The starting design is an 83-residue minibinder that lays its first and third helices against a largely helical surface of a conserved crenarchaeal protein from Thermoproteota.

Target sequence: MIFKRRRQVSPRVKLLELAVATRYAVSRLGLQAARLRAAYQRTRDKTLLKMLENIVRLQAVLEVLSVRLETLAQIGTISSEDLYTVKQIIADLKSAYGDIAPGISSMLADLENTVTSIASLTGLEILTTGVTVADENARRILEEAELIARQRLEELMRQT

Starting binder: MSRRRREDFTPLEEENLQEWKRLARILLRLYPAAGDPGFPESEAGRALTRFIENDDPTEDDLERGARLAERLFHRIRRRAARM

Folding the sequences together gives this model.
């Protein structure tokens, strides 16, 4: 007897999927950064430098986020506060970086849709009590990422 | 045919290598959890493992590992979208 038309995907599997998608985005952005750096070195076009800075900043945020998602996936549970934090960061990234290069908006939308899917599977509502704490957590992640991005940009410029 | 070796990678290239290896490691965990328990022993799973365990990759090794990880990522994402 097989009556299941669809298998229910566990929250842990969806967290792994989100972690994988986030890590893939980091990897792709790394390739773009390398190409932009090479193009900037060749042309000294300040527009390319600005794009490189934006790509590195976006990459840094997603890298900090990916580490946290991998931890949550290992634990196998996620709070509504965590879901809100992740969703808020992705929304902020879409607003800040959605237009910097082809494909960024759709990549970030894919991440956002995956977060929404996790909320649906867990029965957690993204907008819950603790929004103030989740907003503070998102700010701390963005601040950590900015420090990482600045260190990487300084290293890149030293090597030119 | 072979490009620069790992020792000649810039710090950015070294970070990219590590990021692609991290992606490969998570894919090796995701596929079994998503219903493919034999994935690590498959041709694709063994190829990911060889990429991860290669401590002295060339640029070509990095490109091949990244392309493999990318194909496997899109494959599992397409399956997940139908669930």

Helix 1 runs along the target from L16 to A34 and also reaches the region around target R152. Helix 3 meets target E17, Y24, R28 and D110.

All structures and binding outcomes here are computational estimates, and none has been measured. Each step makes one substitution in the reference, the best binder so far.

## Step 1: position 70

What does E to Q at position 70, in helix 3, do? It is predicted to impair binding, though with some doubt, and is not kept. Glutamine still rests against target Y24 but loses the hydrogen bond to it, and the salt bridge with target R28 becomes a hydrogen bond. Negative charge may matter here.

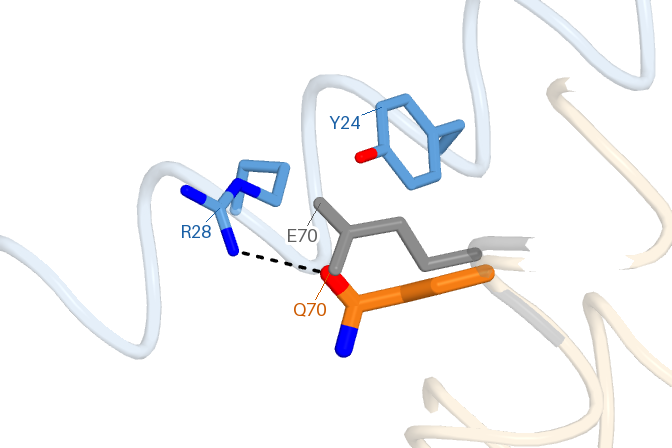
E to Q at position 70, with the old side chain in gray, the new one in orange and target Y24 and R28 in blue. Only one of the repeated predictions is pictured each time, with dashes for its possible hydrogen bonds; only those that persist from model to model count as bonds in the text.

## Step 2: position 77

How does R to Y at position 77, further along helix 3, fare? It is predicted to impair binding severely, so arginine stays. Arginine forms salt bridges with target E17 and D110 and a hydrogen bond to T114. The variant cannot be placed reliably, but losing a positive charge beside two acids is a plausible cause.

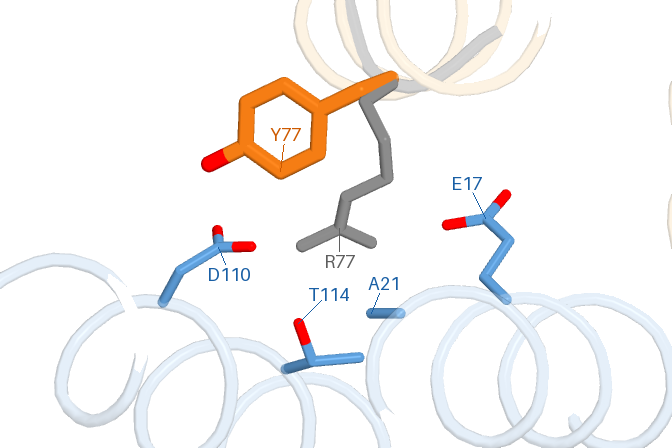
R to Y at position 77, overlaid on the earlier design's pose, with target E17, A21, D110 and T114.

## Step 3: position 15

What about reversing a charge in helix 1, with E to R at position 15? This is predicted to improve binding greatly, and the variant becomes the reference. A salt bridge with target R152 gives way to two positive side chains lying together, and binder P11 loses touch with target Q159. These contacts do not explain the gain.

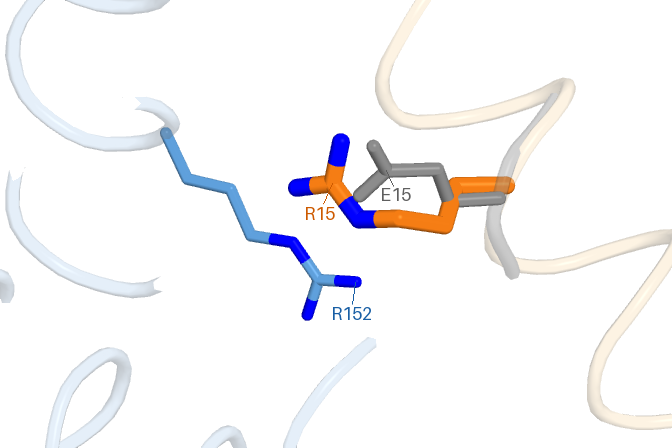
E to R at position 15, beside target R152.

## Step 4: position 20

What follows from W to H at position 20, in helix 1? The smaller ring is predicted to impair binding sharply and is dropped. Tryptophan covers target Y24, S27 and L31, whereas histidine only grazes S27. Binder L23 also loses target V20, and binder E70 its hydrogen bond to Y24. This patch seems to need a broad nonpolar surface.

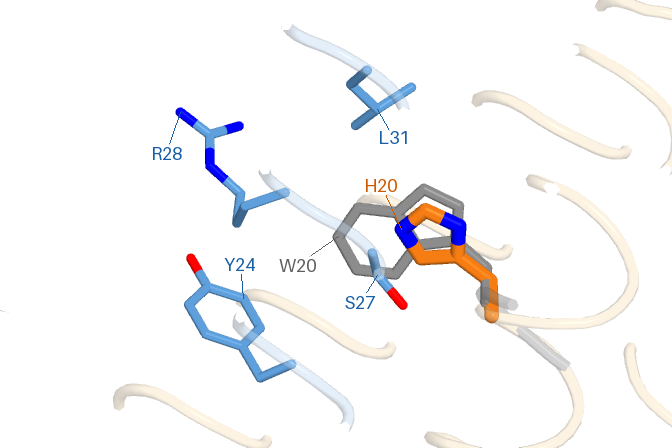
W to H at position 20, with target Y24, S27, R28 and L31.

## Step 5: position 22

Does R to I at position 22, also in helix 1, make a difference? Yes, it is predicted to impair binding, and the reference stands. Isoleucine keeps the contact with target R23 while removing a positive charge next to it. That looks favorable on paper, so the contacts leave this loss unexplained.

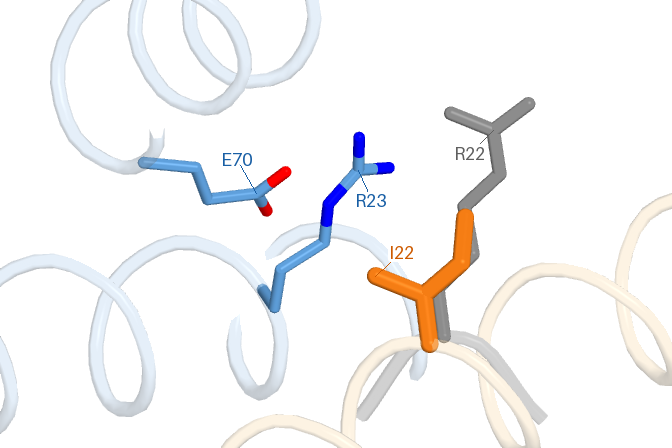
R to I at position 22, with target R23 and E70.

## Step 6: position 27

How does helix 1 take L to Y at position 27? Tyrosine is predicted to impair binding strongly, so leucine remains. The ring presses on target V20, which leucine only brushes, but binder H74 loses its contacts with target Y24 and binder R77 its salt bridge with target E17. The extra bulk may push helix 3 out of place.

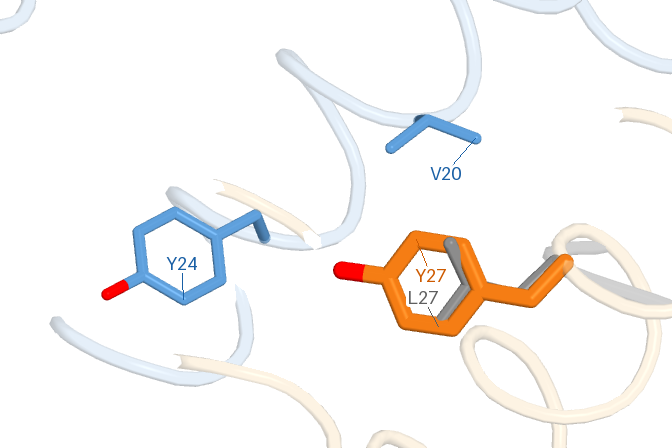
L to Y at position 27, with target V20 and Y24.

## Step 7: position 80

What comes of A to N at position 80, in helix 3? Predicted binding is essentially unchanged, and the substitution is not carried forward. Alanine hardly reaches target E17, while asparagine lies against it and donates a hydrogen bond. The cost of taking both polar groups out of water may cancel that benefit.

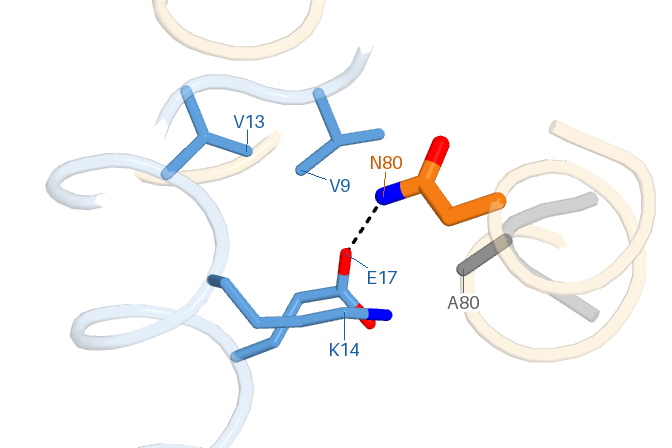
A to N at position 80, with target V9, V13, K14 and E17.

## Step 8: position 77

And R to K at position 77? Binding is predicted to stay about level, so the reference keeps arginine. Lysine holds the salt bridge to target D110 but gives up E17 and T114. Alongside the tyrosine result, this suggests that positive charge matters more than arginine's full network.

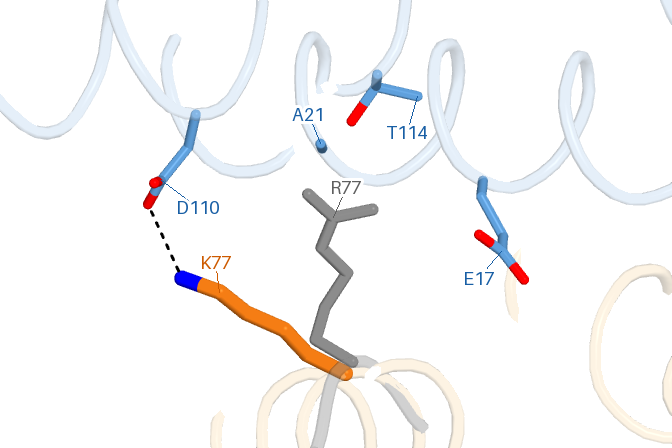
R to K at position 77, with target E17, A21, D110 and T114.

## Step 9: position 16

What happens with N to Q at position 16, in helix 1? Little changes in predicted binding, and asparagine is retained. The longer amide loses a hydrogen bond to the backbone of target G30 and only skims G30, L31 and A34. That bond apparently contributes little.

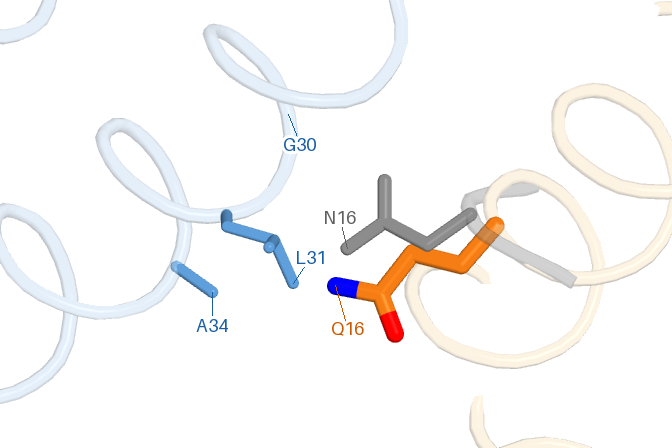
N to Q at position 16, with target G30, L31 and A34.

## Step 10: position 23

Where does L to W at position 23, in helix 1, lead? It is predicted to impair binding heavily and is set aside. Tryptophan keeps leucine's contacts with target V20, R23 and Y24 and adds a hydrogen bond to the V20 backbone. However, binder W20 comes off target Y24 and binder R77 loses its bond to target T114, suggesting that the large ring crowds the interface.

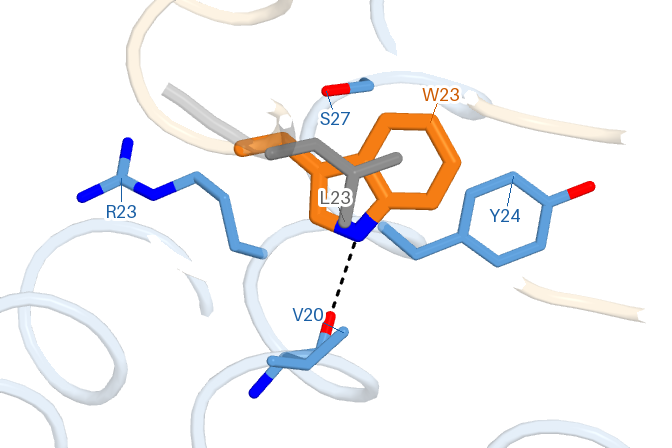
L to W at position 23, with target V20, R23, Y24 and S27.

## Step 11: position 80

How does A to I at position 80 compare? Isoleucine is predicted to improve binding and joins R15 in the reference. Where alanine scarcely meets target E17, isoleucine sits against V9, V13 and E17, probably filling spare room with nonpolar surface. Binder L27 also settles onto target V20, while binder L30 loses target E17 and V20.

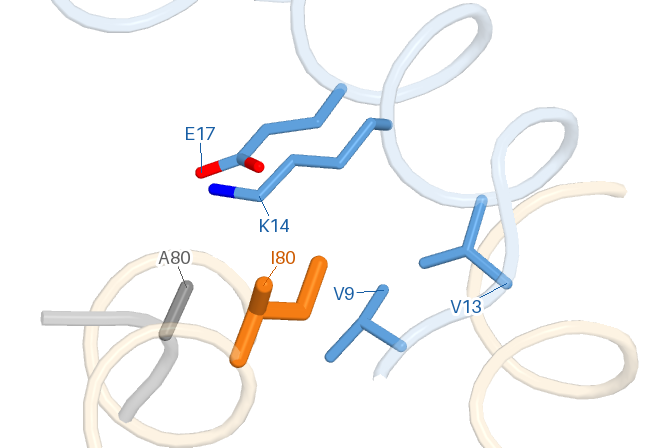
A to I at position 80, with target V9, V13, K14 and E17.

## Step 12: position 20

What does W to H at position 20 do in this updated reference? Again it is predicted to impair binding, and tryptophan stays. Packing against target Y24 and S27 shrinks to a faint touch on S27. Both backgrounds thus point to the value of the larger ring.

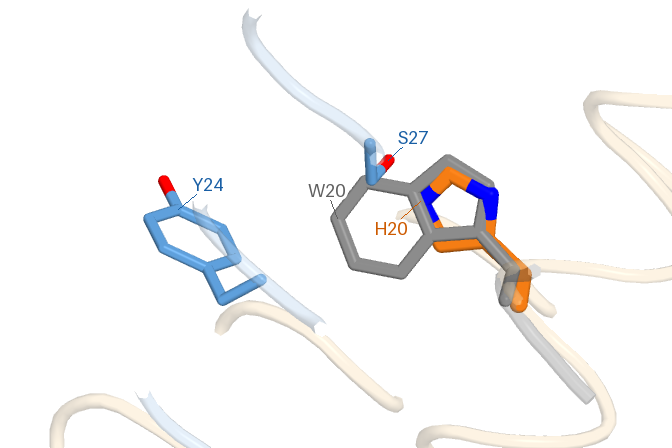
W to H at position 20, with target Y24 and S27.

## Step 13: position 12

What is the effect of L to E at position 12, early in helix 1? Predicted binding holds roughly steady, and the reference is unchanged. Glutamate keeps the contact with target L156 and trades packing on A34 for a salt bridge with R37. Binder R29 also gains a hydrogen bond to target Q74. The polar gains may simply offset the lost packing.

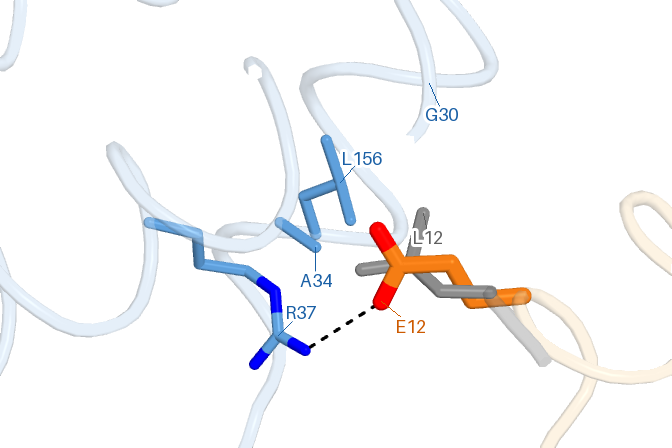
L to E at position 12, with target G30, A34, R37 and L156.

## Step 14: position 70

What about E to D at position 70? The shorter acid is predicted to improve binding and is carried forward. It preserves glutamate's hydrogen bond and packing with target Y24 and its salt bridge with R28. Binder W20 gains target R28 and L31, and binder E19 gains a backbone hydrogen bond with target S27, though binder L23, H74 and I80 each give up some contact. A shorter reach may let helix 1 seat better.

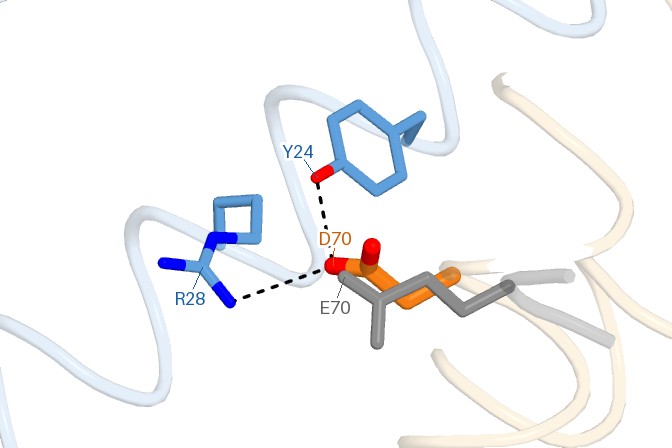
E to D at position 70, with target Y24 and R28.

## Step 15: position 74

Does H to V at position 74, in helix 3, shift anything? Binding is predicted to be much the same, and histidine is kept. Valine only just reaches target Y24, where histidine rests, and binder W20 loses its Y24 contact too. The histidine ring appears dispensable in this background.

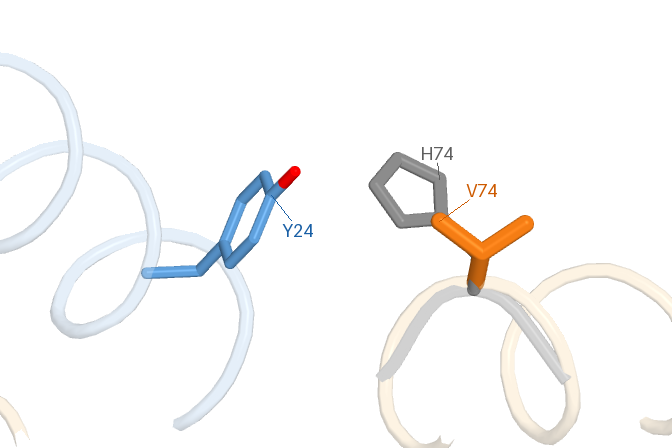
H to V at position 74, beside target Y24.

## What this target wants

The best design comes from step 14 and combines E to R at position 15, A to I at position 80 and E to D at position 70. Together they are predicted to improve binding greatly over the start, with a confidently modelled interface.

Final binder: MSRRRREDFTPLEERNLQEWKRLARILLRLYPAAGDPGFPESEAGRALTRFIENDDPTEDDLERGARLADRLFHRIRRRIARM

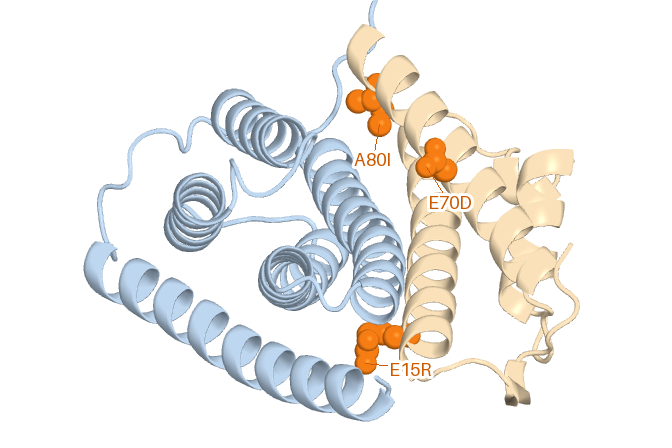
The final complex, with the target in pale blue, the binder in pale orange and side chains that differ from the start as orange spheres.

The predictions favor a nonpolar center over target V20, Y24 and L31, supplied by binder W20, L23, I26, L27 and F73. Size matters: a broad ring suits position 20, leucine suits 23 and 27, and a branched nonpolar side chain at 80 reaches target V9.

Around that center, they favor a short acid at 70 facing target Y24 and R28, and arginine or lysine at 77 facing target D110. Arginine is preferred at 15 and 22 despite nearby positive charges, and in the final model binder R15 also forms a salt bridge with target E155. Positions 12, 16 and 74 tolerate the alternatives tried.

The predictions argue against shrinking the ring at 20, placing bulky aromatics at 23 or 27, putting isoleucine at 22, and removing the charge at 77 or, less certainly, at 70.